# Side-chain requirements of a minibinder for a PTS EIIA type-4 domain

The surface covered by this 72-residue minibinder is a largely hydrophobic patch across the target's helices, bordered by polar side chains and an extended C-terminal tail. It belongs to a PTS EIIA type-4 domain-containing protein from Erysipelotrichaceae.

Target sequence: MRKLVLFGEGNFGPALLESALIVGQHEADENTFALDGSNMIEFRRNFDSICNTVYNRDSLLLLCDISTSGIAREAWLVLEKRGLMNKALFVTGASVPTALAALVFKDLIDTDEELIKTLKAQSEQGLMFFEG

Starting binder sequence: SRDPQIPTPKEYRERSAQGDAEVAAVIEALGVDLSSADARLILAFLRQNVIAGSREAFDQTLRLLERYLARQ

Here is the predicted structure of the unmutated complex.
Amino acid sequence: MRKLVLFGEGNFGPALLESALIVGQHEADENTFALDGSNMIEFRRNFDSICNTVYNRDSLLLLCDISTSGIAREAWLVLEKRGLMNKALFVTGASVPTALAALVFKDLIDTDEELIKTLKAQSEQGLMFFEG
Amino acid sequence: SRDPQIPTPKEYRERSAQGDAEVAAVIEALGVDLSSADARLILAFLRQNVIAGSREAFDQTLRLLERYLARQ
Repeated sequence: MRKLVLFGEGNFGPALLESALIVGQHEADENTFALDGSNMIEFRRNFDSICNTVYNRDSLLLLCDISTSGIAREAWLVLEKRGLMNKALFVTGASVPTALAALVFKDLIDTDEELIKTLKAQSEQGLMFFEG
Repeated sequence: SRDPQIPTPKEYRERSAQGDAEVAAVIEALGVDLSSADARLILAFLRQNVIAGSREAFDQTLRLLERYLARQ
């Protein structure tokens, strides 16, 4: 099953999840985790702990702030060290629509190909511009 | 890839009304149980797909709603 992990610099992960749950009037399941990124040592320990629970049929869906963040880089390093890079789908630039789509579709969509298309569509449509 | 078409405020209100109507029609046609938080969220995405003007996304989201309902 997919383990959904939200993270980023500072309080990005927990704040994104909190906002998504409020907006969507939704609850996180037992496979959803939000990690504070304010302390790199604590982040690495907590993320490594989640990775330790990834089994043969499990995979990771990772939502993070930006691909260049130190927290995102640390997550990649933990995955590489554990040999889990091929079991992780990284999504950077995550927004509330991204998180909402992940919460509802992570277990409904079996393939990463379909999940990527879905998350992209819902994330892109969440960014709208209005002109007078 | 981003849709470059940007609605005016009037167009947004019109698309919002259309989204509400299309979602209501889907609820009736499929017999959607609105007590389900997952169903309500998928319906919210359907509405947003109408507002954004994306029939491709709408069709995809509708198929996902049907898949969700079939698994209940």

Binder helix 2 lies across target Leu100, Val104 and Phe105, helix 3 covers target Leu108 and Ile109, and the N-terminal loop meets the target's tail. Each variant is made from, and compared with, the current lead, meaning the best design so far. Every structure and every effect on binding described here comes from computation, not experiment.

## The tail and the helical face

The I6T variant is predicted to be a stronger binder than the starting design. In the binder's loop, threonine rests against target Phe129 and Glu131 as isoleucine does, but neighbouring Gln5 gains hydrogen bonds to the backbone of target Glu124, Leu127 and Phe129. The benefit may therefore come from better alignment of loop and tail. I6T is carried forward.

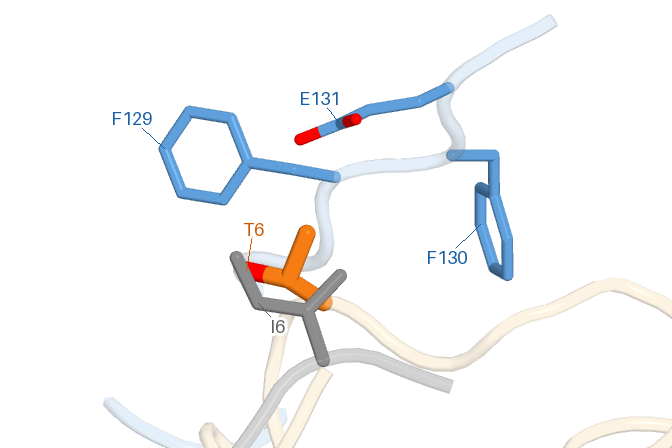
I6T beside target Phe129, Phe130 and Glu131, with the old side chain gray, the new one orange and target residues blue. Only one of the repeated predictions is pictured each time, with dashes for its possible hydrogen bonds; the text goes by what most predictions agree on, which may be fewer bonds.

L41F+E56K+Q60D+R67H is flagged for a large predicted loss of affinity, and no reliable complex emerges. In the current lead, Leu41 of helix 2 touches target Leu100 and Val104, while on helix 3 Gln60 hydrogen-bonds to target Thr118, and Glu56 and Arg67 form salt bridges with target Lys117 and Glu114. Disrupted charge pairing is plausible, but no single edit can be blamed.

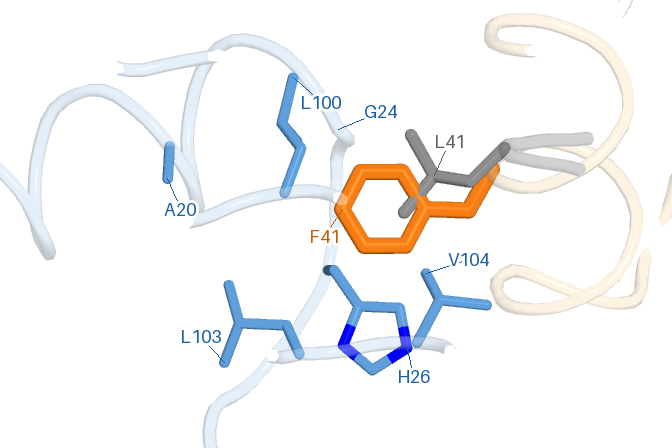
L41F among target Gly24, His26, Leu100 and Val104.

The computed binding outcome for I51R, relative to the current lead, is about even. Ile51 on helix 2 leans on target Met128, whereas arginine only grazes it. Binder Tyr12 picks up a contact with that methionine, perhaps compensating. The edit is not kept.

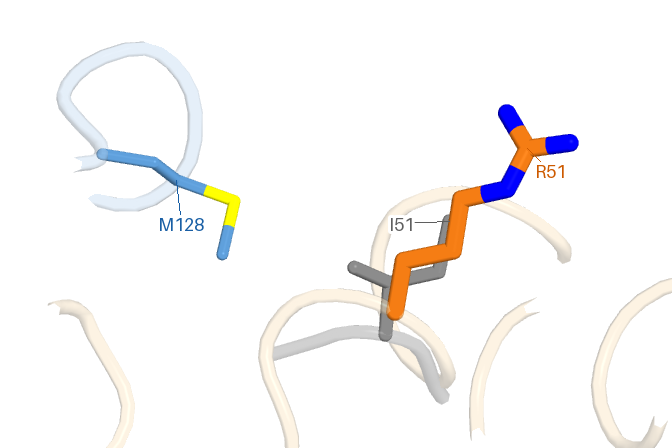
I51R beside target Met128.

A52V is predicted to weaken binding greatly. Ala52 on helix 2 sits against target Gln125, and the valine variant cannot be placed with confidence. There may be too little room for a branched side chain.

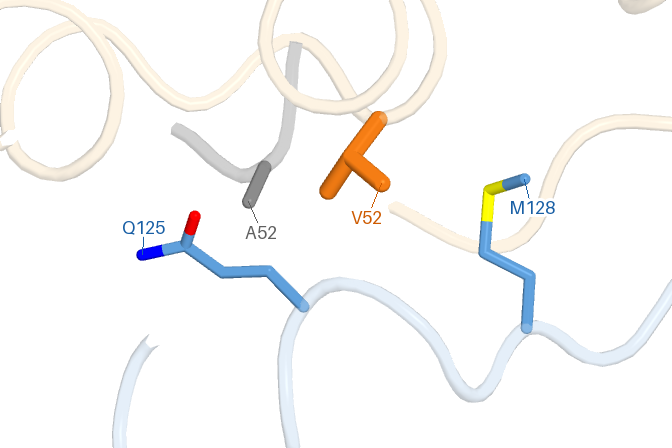
A52V beside target Gln125 and Met128.

The binder with F45Y falls far short of the current lead in predicted binding. Phe45 on helix 2 nestles among target Leu100, Ala101, Phe105 and Gln122. Tyrosine adds hydrogen bonds to the backbone of target Pro97 and Ala101 but loses Phe105, and binder Leu41 parts from target His26. The new bonds apparently do not repay the cost of burying a hydroxyl and disturbing the packing.

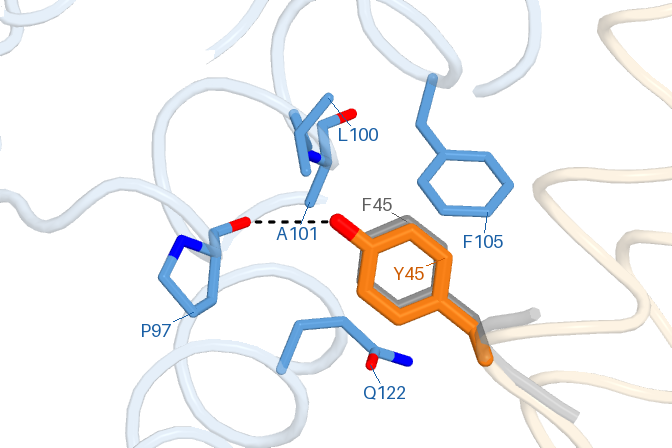
F45Y among target Pro97, Leu100, Ala101, Phe105 and Gln122.

The T6V variant is modelled as a weaker binder than the current lead. Valine keeps target Phe129 but loses Glu131, and binder Gln5 gives up its bonds to target Leu127 and Phe129. Because valine and threonine are nearly the same shape, the hydroxyl seems to matter here.

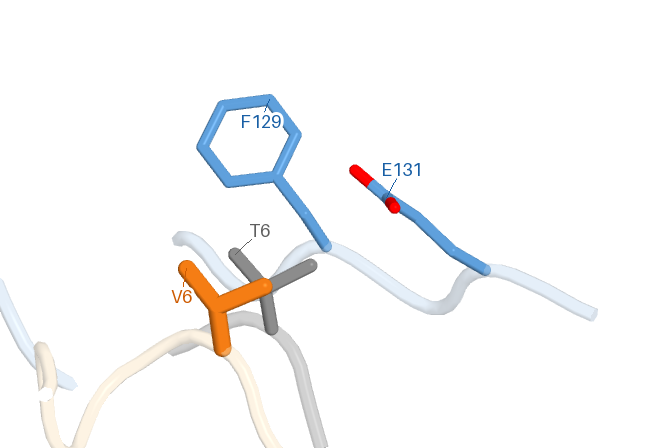
T6V beside target Phe129 and Glu131.

## The patch around target Leu108

R71W draws a flag for a large predicted drop in affinity. Like arginine, tryptophan at this end of helix 3 contacts target Leu108, and it adds Asp107. Contacts also shift elsewhere: some form, but binder Asp38, Leu41 and Ile42 lose target His26, Leu100 and Val104, respectively. The bulky ring may alter how the whole binder sits.

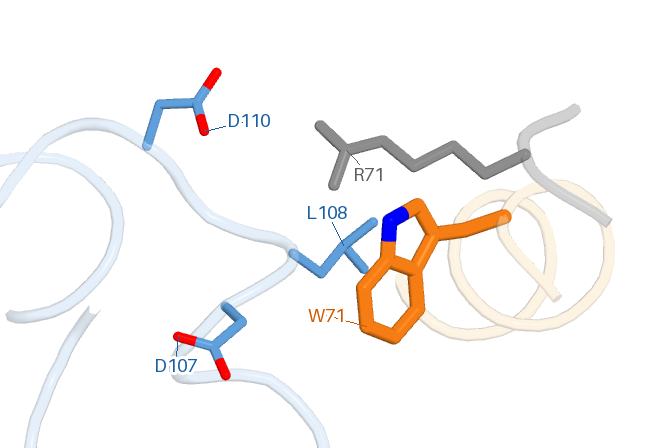
R71W beside target Asp107, Leu108 and Asp110.

For R67I, the computed binding outcome is a loss. Arg67 on helix 3 lies against target Leu108, hydrogen-bonds to its backbone and forms a salt bridge with target Glu114. Isoleucine preserves only the packing, suggesting that the polar interactions contribute.

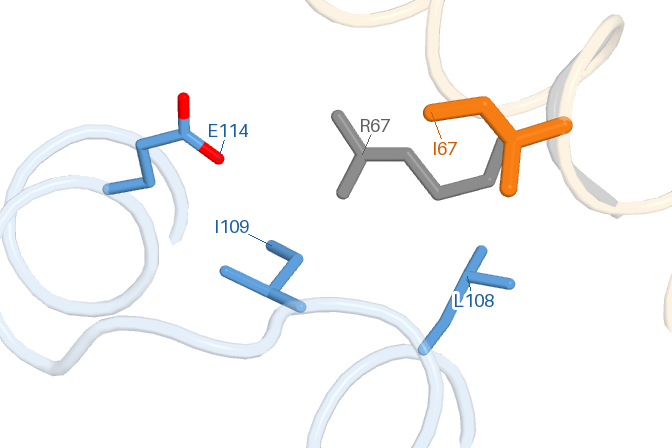
R67I beside target Leu108, Ile109 and Glu114.

L41I+A57L+L64T+R71Y is expected to weaken binding severely and yields no dependable pose. In the current lead, Leu41 meets target Leu100 and Val104, Ala57 skims target Ala121 and Gln125, Leu64 covers target Phe105, Leu108 and Ile109, and Arg71 also touches Leu108. The simultaneous changes in shape and polarity cannot be separated.

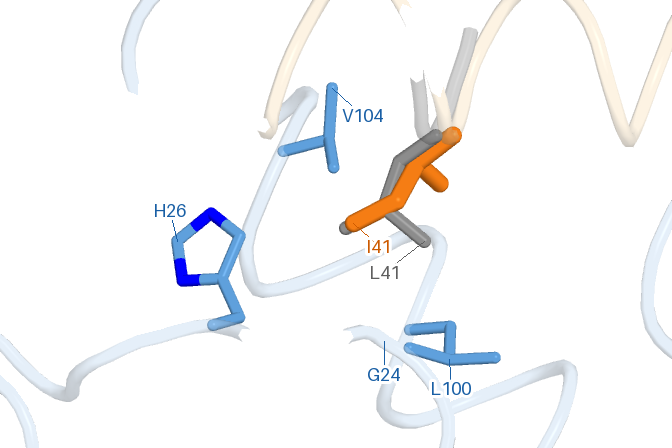
L41I among target Gly24, His26, Leu100 and Val104.

The binder with L64A is predicted to underperform the current lead by a wide margin. From helix 3, alanine still reaches target Phe105 but not Leu108 or Ile109, probably leaving a hydrophobic space unfilled. Binder Thr61 also loses its hydrogen bond to target Gln122.

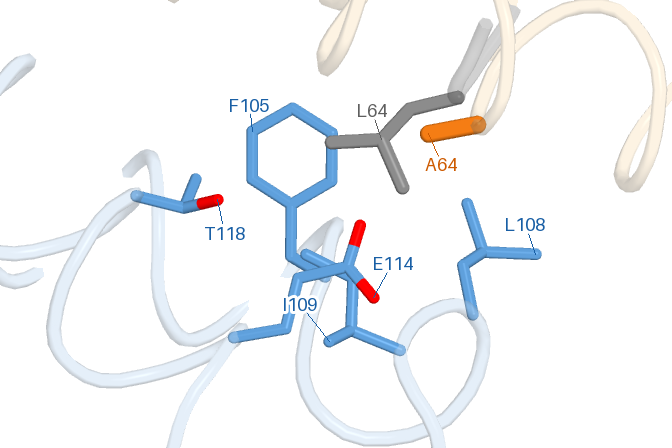
L64A facing target Phe105, Leu108 and Ile109.

The L64K variant is computed to be a far weaker binder, with no trustworthy placement on the target. Lysine has the length that alanine lacks but would bring a charge into leucine's nonpolar site. Together, the two results suggest a need for both bulk and hydrophobicity.

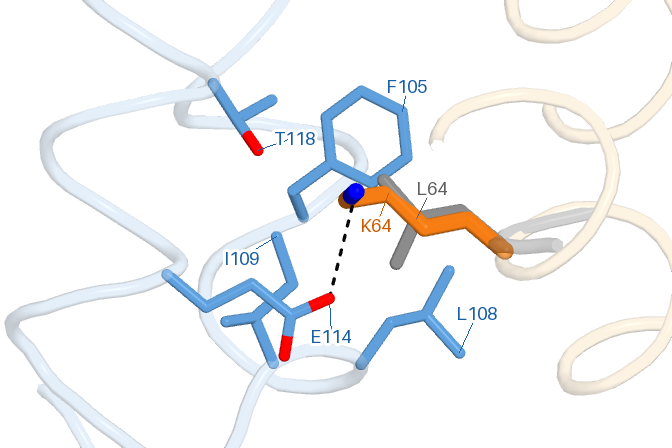
L64K near target Phe105, Leu108, Ile109 and Glu114.

## The loop along the target's tail

T6W registers as roughly neutral for predicted affinity. Tryptophan retains the contacts with target Phe129 and Glu131 and adds a hydrogen bond to the latter. A hydrogen-bond donor may be what sets tryptophan and threonine apart from isoleucine and valine, although threonine shows no such bond to the target. Thr6 stays.

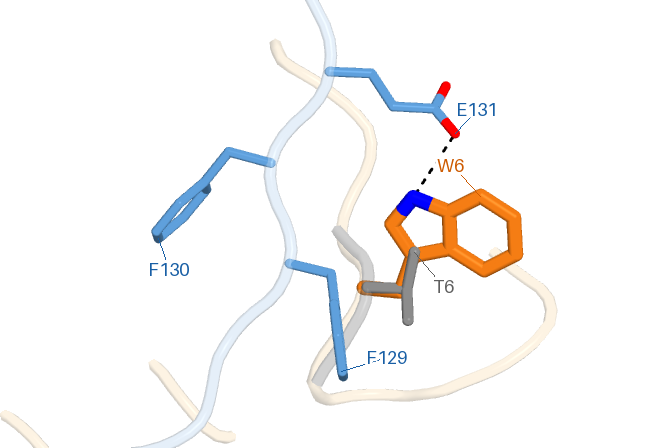
T6W beside target Phe129, Phe130 and Glu131.

The modelled binding outcome for Q5I is a large loss, and the complex is left uncertain. Binder Gln5 bonds to the backbone of target Glu124 and Leu127 and pairs, main chain to main chain, with Phe129. Isoleucine's side chain cannot donate hydrogen bonds, which may release the loop.

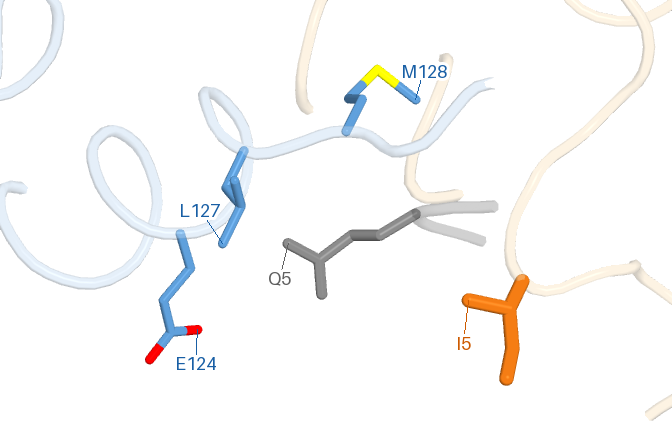
Q5I laid onto the earlier design's pose, beside target Glu124, Leu127 and Met128.

## The hydrophobic centre and its rim

A37H+I42F+N49A+L64M is predicted to weaken binding sharply, and no convincing arrangement is found. In the current lead, Ala37 brushes target Gln25 and His26, Ile42 and Leu64 both meet target Phe105, and Asn49 hydrogen-bonds to target Gln125. Crowding or the removal of that bond could contribute, but neither is isolated.

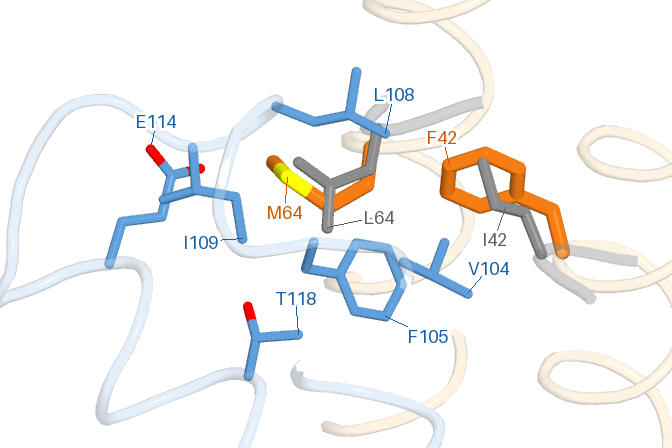
L64M and I42F around target Val104, Phe105, Leu108 and Ile109.

The binder with A44F is predicted to outbind the current lead. Neither residue at this helix 2 position makes a persistent target contact. Elsewhere, binder Asp38 gains contact with target Val104, while binder Gln48 loses its bond to the backbone of target Gln125. These changes do not clearly explain the result. A44F joins I6T in the current lead.

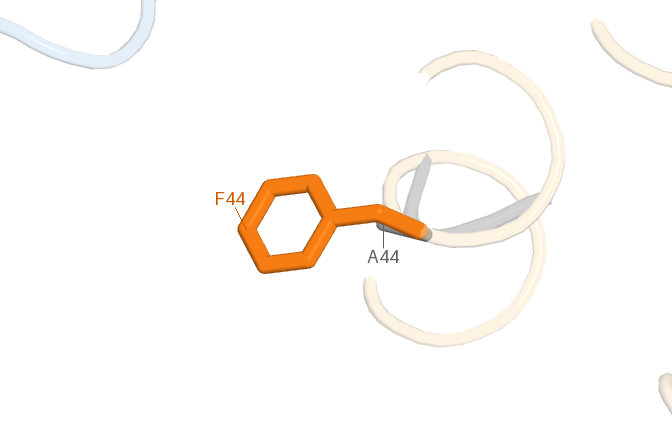
A44F, with no target residue close enough to be drawn.

The R67Y variant is expected to be a much weaker binder than the current lead. Like isoleucine, tyrosine touches target Leu108 but forfeits the backbone hydrogen bond and the salt bridge to target Glu114. Binder Gln60 and Arg71 also lose interactions with target Thr118 and Asp107, which may deepen the loss.

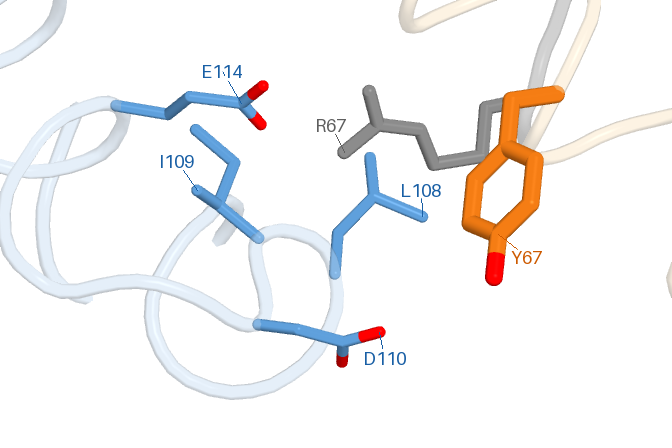
R67Y beside target Leu108, Ile109, Asp110 and Glu114.

A37S is flagged as making little difference to predicted affinity. Serine, like alanine, only brushes target Gln25 and His26 from helix 2, so its hydroxyl appears to find no useful partner. Ala37 is retained.

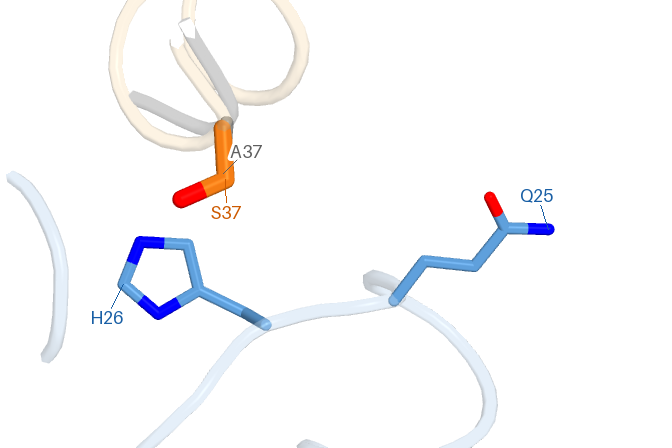
A37S beside target Gln25 and His26.

For Q5R+P7I+Y12W+Q48L, the computed binding outcome against the current lead is a gain. In the loop, Arg5 keeps glutamine's hydrogen bonds and adds packing against target Glu124 and Met128. Ile7 keeps proline's contacts with target Met128 and Phe130 and adds main-chain bonds to Phe129 and Glu131, plausibly helped by the amide hydrogen that proline lacks. Trp12 on helix 1 meets target Phe130 as tyrosine does, and Leu48 on helix 2 settles against target Gln125, which glutamine scarcely reaches.

Binder Phe44 now contacts target Val23 and Leu100, and binder Phe45 reaches target Pro97, although the salt bridge from binder Glu56 to target Lys117 disappears. The credit belongs to the set, and all four edits are kept.

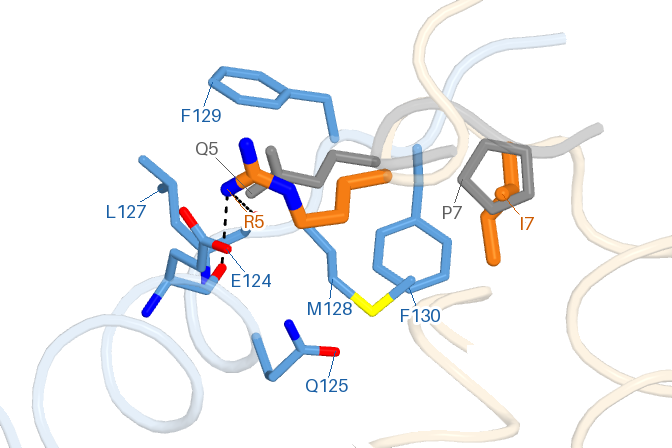
Q5R and P7I along target Glu124, Leu127, Met128, Phe129 and Phe130.

## The interface as a whole

The best design carries Q5R+I6T+P7I+Y12W+A44F+Q48L. It is predicted to bind far better than the starting design, and its interface is modelled with confidence.

Final binder sequence: SRDPRTITPKEWRERSAQGDAEVAAVIEALGVDLSSADARLILFFLRLNVIAGSREAFDQTLRLLERYLARQ

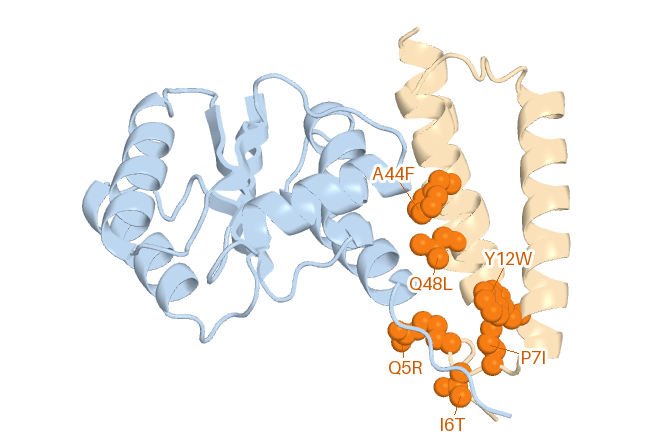
The final complex, with the target pale blue, the binder pale orange and side chains that differ from the start as orange spheres.

Along the target's tail, the predictions favor a binder loop that pairs with the exposed backbone. This means a hydrogen-bond donor such as glutamine or arginine at position 5, and threonine or tryptophan at 6 in preference to isoleucine or valine. Arg5, Ile7, Trp12 and Leu48 are supported only as a group.

Across the target's helices, the predictions favor nonpolar packing by binder Phe45 and Leu64, with Leu41 and Ile42 alongside, although those two are never edited alone. They also favor phenylalanine at 44, a small residue at 52, and arginine at 67 to engage target Glu114 and the Leu108 backbone. Binder positions 37 and 51 tolerate the single edits tried. The changes to avoid are isoleucine at 5, a ring hydroxyl at 45, branching at 52, a small or charged residue at 64, a hydrophobic replacement for Arg67, and tryptophan at 71.